# Mutating an antibody Fv against an XRE-family regulator

The target was a transcriptional regulator with an XRE-family HTH domain, from Hyphomicrobiales.

Target sequence: MKSLKDWREGKGWNTQRLAEELGLDERSGAGTVWRWETGRSRPDADVVAKIAEITGGAVTAHDMHLTRLAFLQVKSPSAGVAA

Starting Fv, numbered sequentially along each chain: VH: QVQLPESGPRLVKPSETLSLTCSVSGESMDSASVSWTWIRQHPGKGLEWIGNIFNDGDTDYSPSLKTRLTISIDTSKNQFYLRLNSATAADTAVYYCARRKLLGNYGGYDGFAMDVWGQGTTVTVSS VL: DIVMTQSPLSLPVTPGEPASISCRSSQSSLDSDANRYRDWYLQKPGQSPQLLIYLVSNRASGVPDRFSGSGSGTYFTLKISRVEAEDVGVYYCMQSSQPPITFGQGTKVEIK

The two are predicted to dock like this:
């Protein structure tokens, strides 16, 4: 199990480089990657599949789900979500 | 050239709401790589982070201010806003808006930094 | 909250001489990667702050190469190799590894 941030940094890539590999917008893509890596947003299913492909299966849909869930628990702990 | 003038009332009475506008020129506010930020500086003191907002309305607030604080954004007007309820004399400060932009280096690391600042506006909270 | 402690708080300098400002955080991140989220800002007299250094050691656009940053763990340093008259003002270190974002108290640099 590996976070996208840890995988990308292990490659020596900044967020702009990963955004380019994912075919994201040049102006905003680095920020979009950063939001996915911190869990502030969740990528759509087609992007999740592309992440799994680019990472050779090291970063799965489940890994991206856990990143998003961890953020939601910190941002809104009073939401009544069980840990 | 990006500019971030702050505007709003210079005098606020205690218990009233402190409201400020940051007008952004020279750049649209549609990038996920920017966190639009409010900072304040009390008289004779250092800098204090208030909070920030992203292009999609996502916010981060200083925990000490969170219960009184609303930051909002209107990308169609190229503006973002500070609203601090129940003002007290302790809220007297110079208020800055800043562009906090995601900057990378070639070593594979990234960080947001406040690379453009407004000129600041002084707000006094006094009866 | 991470407390950022600067030293010295007042730094009289002679033009042409080097200057050094240190910044220490009250705790180290357990994730060593997070310790690199350290910036330096300069507020010249009567002006807004301006970015000098981000990610410990990277100079912002337009910042002269006489400014350099370094450090790791809880200890970070800003150096000015040869101080010029335009370098006077208050220098702030800043961390953004852990909310809330916090600044040092400031170091006032002035010509003696």
């Amino acid at each position: 199990m590996k976070s996208l941030k840890d995988w990308r940094e292990g490659k020596g890539w900044n967020t702009q480089r990963l955004a380019e590999e994912l075919g994201l917008d040049e102006r905003s893509g680095a920020g979009t990657v950063w939001r996915w890596e911190t869990g502030r947003s969740r990528p759509d299913a087609d992007v999740v599949a592309k992440i799994a492909e680019i990472t050779g299966g090291a970063v799965t849909a489940h890994d991206m789900h856990l990143t998003r869930l961890a953020f939601l628990q910190v941002k809104s702990p009073s939401a009544g979500v069980a840990a | 050239q990006v500019q971030l003038p702050e505007s709003g009332p210079r005098l606020v009475k205690p218990s009233e709401t402190l409201s400020l506008t940051c007008s952004v020129s020279g750049e649209s506010m549609d990038s996920a790589s920017v966190s639009w930020t409010w900072i304040r500086q009390h008289p004779g003191k250092g800098l204090e982070w208030i909070g920030n907002i992203f292009n999609d309305g996502d916010t981060d607030y200083s925990p000490s201010l969170k219960t009184r604080l609303t930051i909002s954004i209107d990308t169609s007007k190229n503006q973002f806003y500070l609203r601090l309820n129940s003002a007290t004399a302790a809220d007297t400060a110079v208020y800055y808006c800043a562009r906090r932009k995601l900057l990378g280096n070639y070593g594979g690391y990234d960080g947001f930094a406040m690379d453009v600042w407004g000129q600041g506006t002084t707000v006094t909270v006094s009866s | 909250d991470i407390v950022m402690t600067q030293s010295p708080l007042s730094l009289p300098v002679t033009p042409g001489e080097p200057a050094s400002i240190s910044c220490r955080s009250s705790q180290s991140s357990l994730d060593s990667d997070a310790n690199r989220y350290r910036d330096w800002y300069l507020q010249k007299p009567g002006q807004s702050p301006q970015l000098l250094i981000y990610l410990v050691s990277n100079r912002a656009s337009g910042v002269p190469d006489r400014f350099s940053g370094s450090g790791s763990g809880t200890y970070f340093t800003l150096k000015i190799s040869r101080v010029e008259a335009e370098d006077v003002g208050v220098y702030y270190c800043m961390q953004s590894s852990q909310p809330p974002i916090t600044f040092g108290q400031g170091t006032k640099v002035e010509i003696k």

All structures and outcomes here were computed, and none was confirmed by experiment.

## Heavy CDR2 and the CDR3 loops

Round 1 made heavy F54W, where the phenylalanine had rested against target Trp34 and Arg40. Against the target, this form was predicted to perform better than the starting design, and it became the template, the design on which further mutations were built. Heavy Trp54 lay against target Arg35 and Arg40, suggesting that the broader, electron-rich indole suited their flat, positively charged groups.

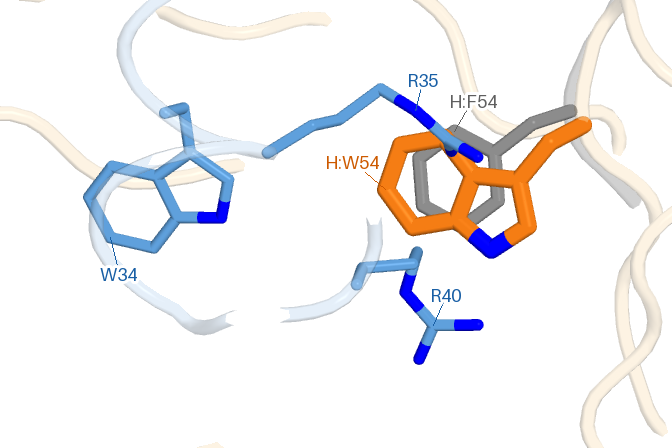
Heavy F54W beside target Trp34, Arg35 and Arg40, with the old side chain gray, the new one orange and target residues blue. These views use one predicted model apiece and draw its polar contacts as dashes; the text follows the consensus of the predictions, so the two can differ.

Round 2 paired heavy G107T and G111Y, replacing glycines that had grazed target Gly12 and Trp34, respectively. By the model's reckoning, the variant was a weaker binder than the template and was dropped. Neither new side chain found a steady partner. The pose shifted, and heavy Leu102, Gly108 and Tyr109 lost their respective contacts with target Trp34, Arg8 and Glu9. The loop may have needed glycine's small size or flexibility at one or both sites.

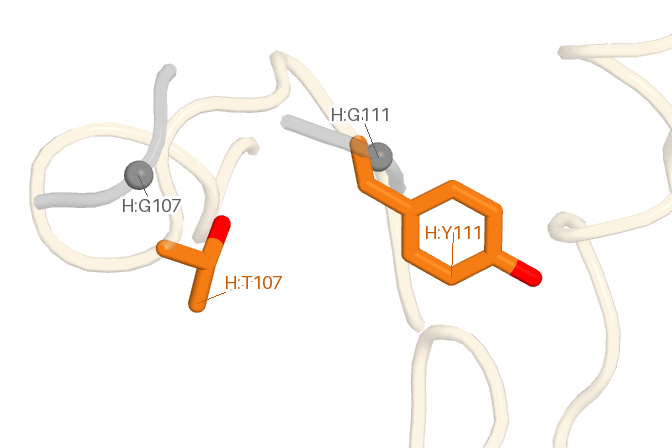
Heavy G107T and G111Y, with the old binder laid onto the new pose.

Round 3 made light P99F, at a proline with no lasting target contact. With this mutation, predicted affinity was preserved, and the template was unchanged. In a shifted pose, the phenylalanine met target Pro77, Ser78 and Ala82, and its backbone hydrogen-bonded to that serine. These residues lay in the target's possibly flexible tail, where added contacts may have been worth little.

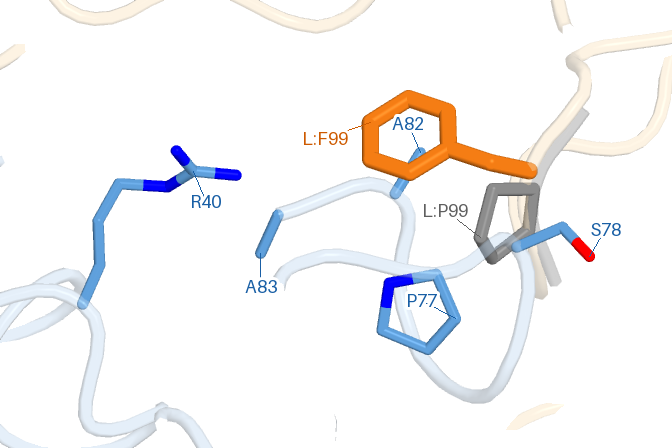
Light P99F with target Arg40, Pro77, Ser78, Ala82 and Ala83.

## The rim of the interface

Round 4 combined heavy V34E and G104H, at positions that had made no steady contact with the target. This form was predicted to outperform the template and replaced it. Heavy Glu34 formed a salt bridge to target Arg27, joining the acidic residues already around it, while heavy His104 settled against target Asn14. Charge pairing, added packing or both could have supplied the gain.

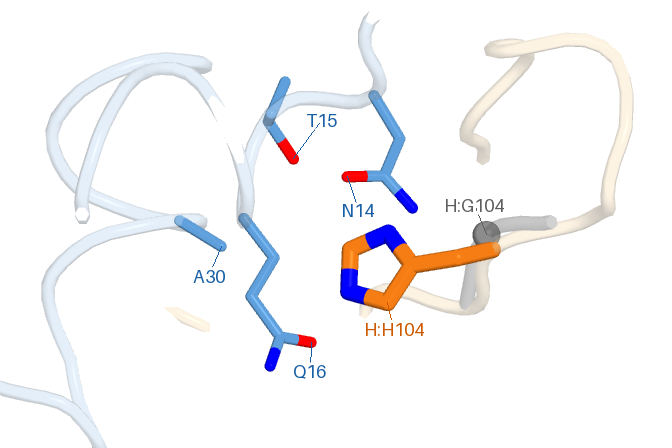
Heavy G104H with target Asn14, Thr15, Gln16 and Ala30.

Round 5 brought together heavy N55Y, light Q98L and light P99F. None of the old residues had consistently reached the target. The model judged the variant a stronger binder, and all three mutations were carried forward. Heavy Tyr55 only brushed target Arg35, light Phe99 grazed target Arg40, and light Leu98 had no steady partner, so the contacts did not explain the gain. Light P99F alone had been neutral on an earlier template.

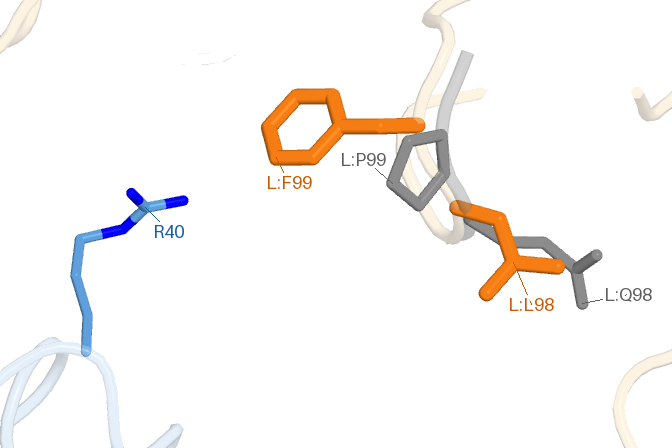
Light P99F and Q98L with target Arg40.

## The CDR1 loops and heavy CDR2

Round 6 made heavy S28K and W54S. The serine's backbone had hydrogen-bonded to target Arg27, and the tryptophan had covered target Arg35 and Arg40. Predicted affinity slipped, and the template was kept. Heavy Lys28 retained the backbone bond, but heavy Ser54 only skimmed target Arg35 and Ala83. Lost aromatic packing was a plausible cause, although placing a lysine near target Arg27 could also have contributed.

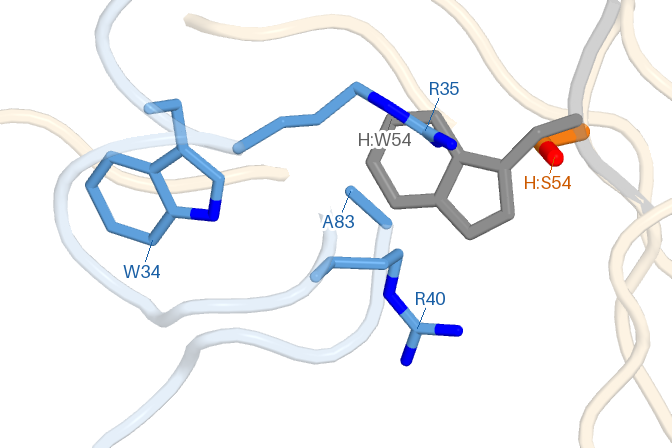
Heavy W54S with target Trp34, Arg35, Arg40 and Ala83.

Round 7 tried heavy S33I, where the serine had hydrogen-bonded to the backbone of target Arg27 and Gly31. This form was predicted to perform worse than the template and was set aside. The isoleucine leaned on target Ser28 but had no hydroxyl to make those bonds. Neighboring heavy Ser31 and Ala32 also lost hydrogen bonds, suggesting that the small polar side chain had helped seat the whole stretch.

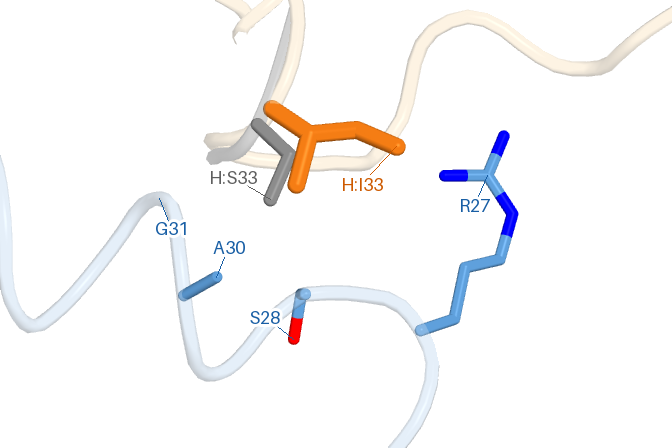
Heavy S33I with target Arg27, Ser28, Ala30 and Gly31.

Round 8 made light D33Y, replacing an aspartate that had sat near the similarly charged target Glu9. By the model's reckoning, the variant was about as good a binder as the template, which stayed in place. The tyrosine removed the like-charge pairing and lay against target Lys5. The apparent repulsion had perhaps cost little to begin with.

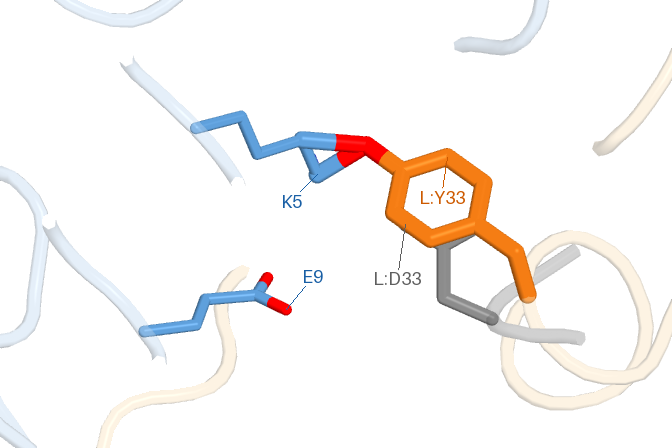
Light D33Y with target Lys5 and Glu9.

Round 9 paired heavy D56E with light Y37K. The aspartate had formed a salt bridge with target Arg35, while the tyrosine had hydrogen-bonded to target Lys5 and rested on target Trp34. Computed affinity fell, and neither mutation was kept. Heavy Glu56 maintained the bridge, but light Lys37 scarcely reached target Trp34, and light Arg36 lost its bridge to target Glu9. Despite new contacts elsewhere, losing the tyrosine seemed the likelier cause, though it was not tested alone.

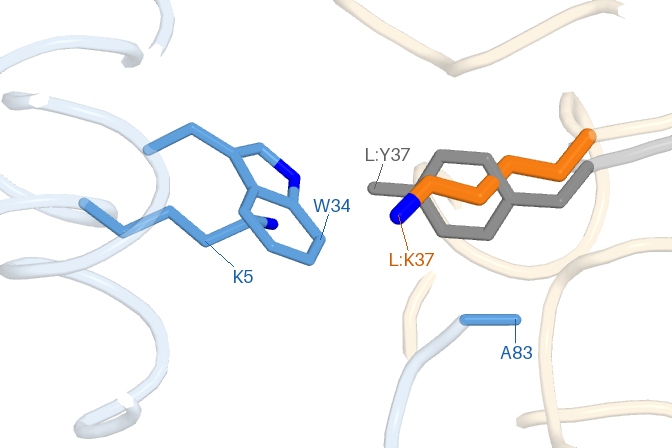
Light Y37K with target Lys5, Trp34 and Ala83.

## Around the target's arginines

Round 10 combined heavy W54E and Y109R. The tryptophan had lain against target Arg35 and Arg40, and the tyrosine against target Glu9. This form was predicted to perform on a par with the template and was not adopted. Heavy Glu54 formed salt bridges with both arginines, whereas heavy Arg109 hardly met target Glu9, and heavy Asp110 lost its bridge to target Arg8. Charge pairing may have substituted for aromatic packing, or the two mutations may have offset each other.

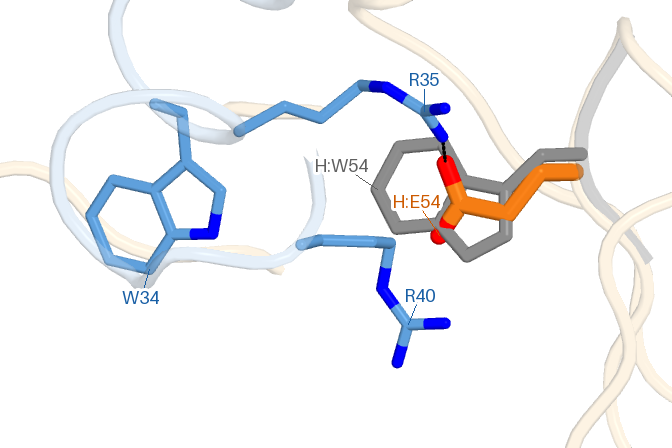
Heavy W54E with target Trp34, Arg35 and Arg40.

Round 11 made heavy D30Q, D60W and G111W. Heavy Asp30 had formed a salt bridge with target Arg27, heavy Asp60 had bridged to target Arg40 and Lys75, and the glycine had grazed target Trp34. The model rated the variant a far weaker binder, and it was discarded. No reliable pose emerged, so new contacts could not be assigned. Removing acids from a basic surface and crowding a glycine site were both plausible causes.

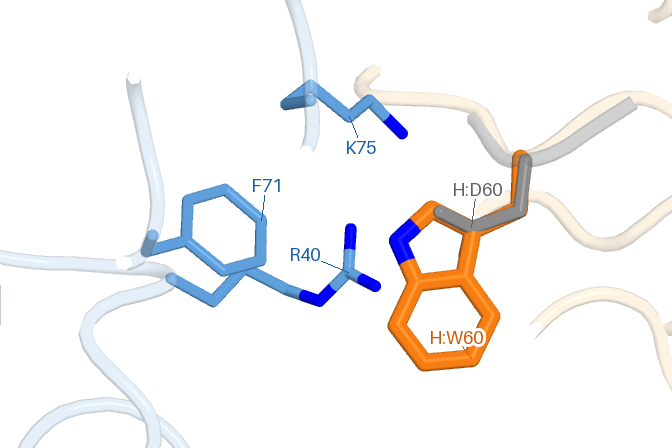
Heavy D60W with target Arg40, Phe71 and Lys75, the variant laid onto the earlier design's pose.

Round 12 tried heavy D110S. On the target, the aspartate had formed a salt bridge with Arg8, hydrogen-bonded to Thr15 and packed against Asn14, Thr15 and Trp34. Predicted affinity held, and the template stayed as it was. The serine kept the hydrogen bonds to target Thr15, while heavy His104 and Asn105 gained bonds to target Thr15 and Asn14, respectively. This rearranged network may have compensated for the missing charge.

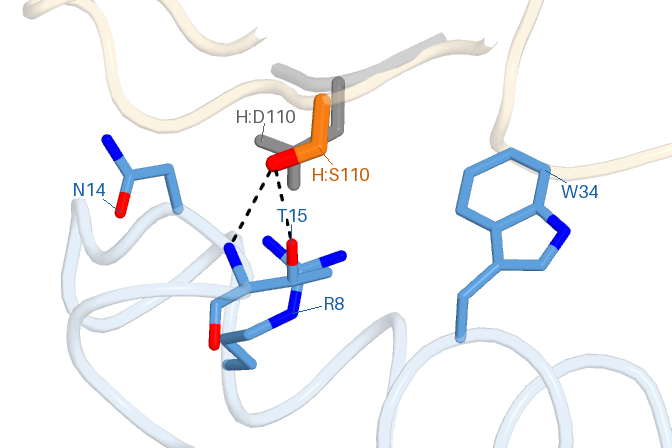
Heavy D110S with target Arg8, Asn14, Thr15 and Trp34.

Round 13 made heavy Y55F, where the tyrosine had brushed target Arg35. This form was predicted to perform much like the template, which was retained. The phenylalanine made the same glancing contact, implying that the hydroxyl had contributed little.

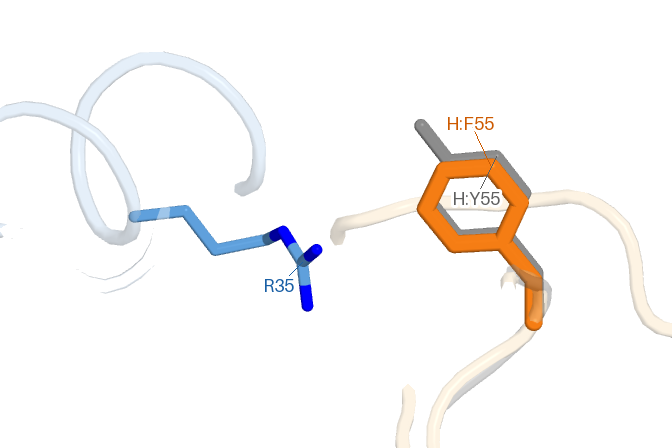
Heavy Y55F with target Arg35.

Round 14 made heavy S31T, at a serine that had hydrogen-bonded to the backbone of target Arg27. In the model, the variant bound about as well as the template and was not carried forward. Threonine kept the bond and added packing against that arginine, while heavy Asp30 lost its salt bridge to it. The gain and the loss may have balanced.

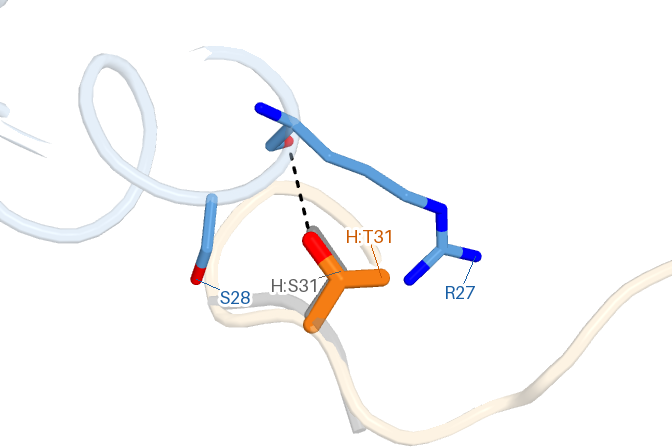
Heavy S31T with target Arg27 and Ser28.

Round 15 paired heavy S28E and D58Y. The serine had bonded through its backbone to target Arg27, and the aspartate had formed a salt bridge with target Arg40. Predicted affinity dropped sharply, and the template was kept. Heavy Glu28 preserved the backbone bond, but heavy Tyr58 only skimmed target Arg40 and Phe71. Heavy Trp54 left its arginine partners for target Trp34, and heavy Thr59 lost its bond to target Lys75. This disruption pointed toward D58Y, though no variant isolated it.

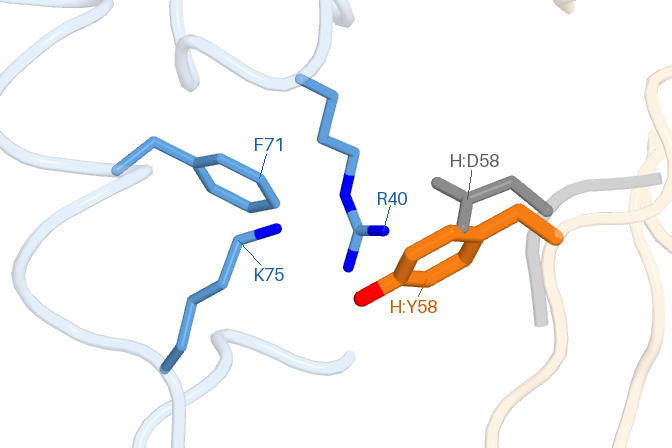
Heavy D58Y with target Arg40, Phe71 and Lys75.

## Along the helix bearing target Trp34

Round 16 combined heavy Y55N, heavy D110T and light Y37S. Heavy Tyr55 had grazed target Arg35, heavy Asp110 had engaged target Arg8, Asn14, Thr15 and Trp34, and light Tyr37 had contacted target Lys5 and Trp34. This form was predicted to perform far worse than the template and was dropped. Heavy Asn55 and light Ser37 had no steady partners, heavy Thr110 merely rested on target Thr15, and heavy Tyr109 and light Arg36 lost hold of target Glu9. Since heavy D110S had been tolerated, losing that charge alone was an unlikely explanation. The missing hydrogen bonds and aromatic rings may have mattered more.

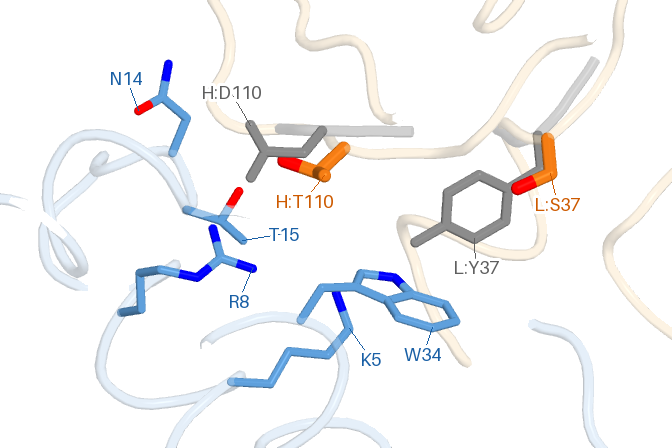
Heavy D110T and light Y37S with target Lys5, Arg8, Asn14, Thr15 and Trp34.

Round 17 made heavy A32R and F112L. The alanine had nestled against target Gly31 and Thr32 with its backbone bonded to target Ser28, and the phenylalanine had lain on target Trp34. By the model's reckoning, the variant was a weaker binder, so the template remained. Both new residues kept their packing partners, but the bond to target Ser28 disappeared, as did those from heavy Ser28 and Ser31 to target Arg27. The long arginine may have unseated the loop, although leucine could also have been a poorer partner for the tryptophan.

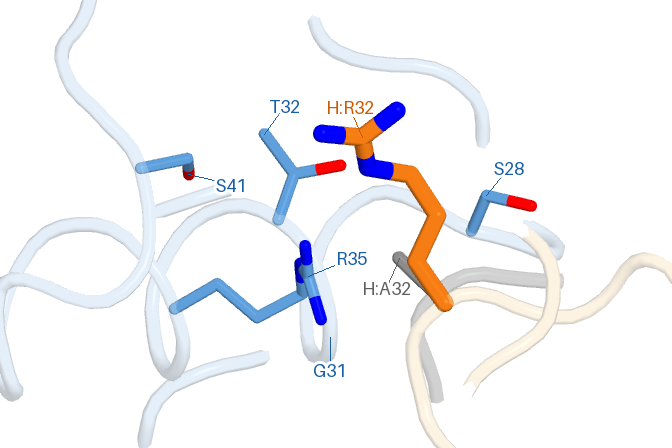
Heavy A32R with target Ser28, Gly31, Thr32, Arg35 and Ser41.

Round 18 tried heavy A32Q alone, at the same alanine facing target Ser28, Gly31 and Thr32. Predicted affinity slipped, and the mutation was not kept. Glutamine preserved the alanine's contacts and added a hydrogen bond to target Thr32, so the contacts did not explain the loss. Together with the previous round, this suggested that the site preferred a small side chain.

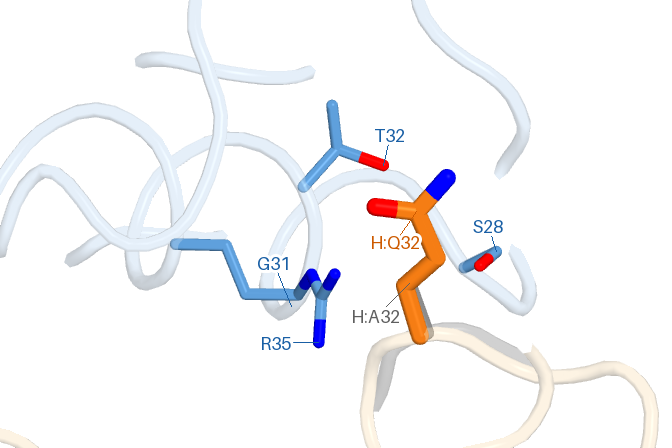
Heavy A32Q with target Ser28, Gly31, Thr32 and Arg35.

## The whole interface

The best design was the template from round 5, carrying heavy V34E, F54W, N55Y and G104H with light Q98L and P99F. It was predicted to bind far better than the starting Fv, with a confidently modelled interface.

Final sequence: VH: QVQLPESGPRLVKPSETLSLTCSVSGESMDSASESWTWIRQHPGKGLEWIGNIWYDGDTDYSPSLKTRLTISIDTSKNQFYLRLNSATAADTAVYYCARRKLLHNYGGYDGFAMDVWGQGTTVTVSS VL: DIVMTQSPLSLPVTPGEPASISCRSSQSSLDSDANRYRDWYLQKPGQSPQLLIYLVSNRASGVPDRFSGSGSGTYFTLKISRVEAEDVGVYYCMQSSLFPITFGQGTKVEIK

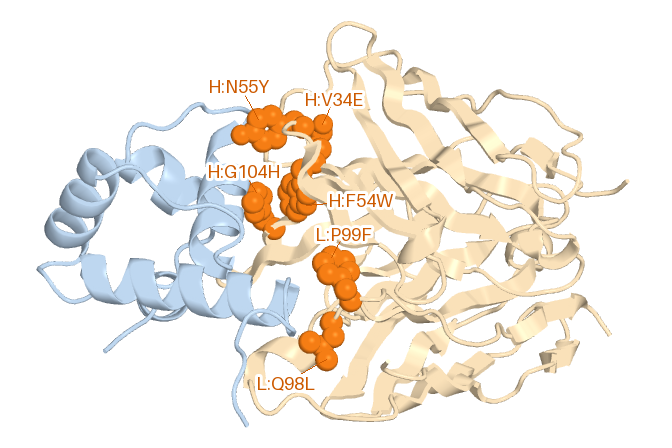
The final complex, with the target pale blue, the binder pale orange and side chains that differ from the start as orange spheres.

The predictions favored an acidic heavy chain against the target's basic residues. Heavy Glu27, Asp30 and Glu34 surrounded target Arg27, while heavy Asp56, Asp58 and Asp60 met the patch formed by target Arg35, Arg40 and Lys75. At heavy position 54, tryptophan was preferred to phenylalanine, with glutamate a possible alternative. Heavy CDR1 fared best with a small alanine at 32 and a hydrogen-bonding serine at 33.

Heavy Leu102, heavy Phe112 and light Tyr37 supplied hydrophobic packing around target Trp34, and heavy His104 reached target Asn14. The heavy chain accepted serine or threonine at 31, tyrosine or phenylalanine at 55, and aspartate or serine at 110, where both hydrogen-bonded to target Thr15.

The predictions argued against bulky side chains at heavy 32 and 33. With less certainty, because the mutations came in groups, they also argued against enlarging heavy Gly107 or Gly111, shrinking heavy Trp54 to serine, replacing light Tyr37, or trading heavy Asp58 or Asp60 for an aromatic ring.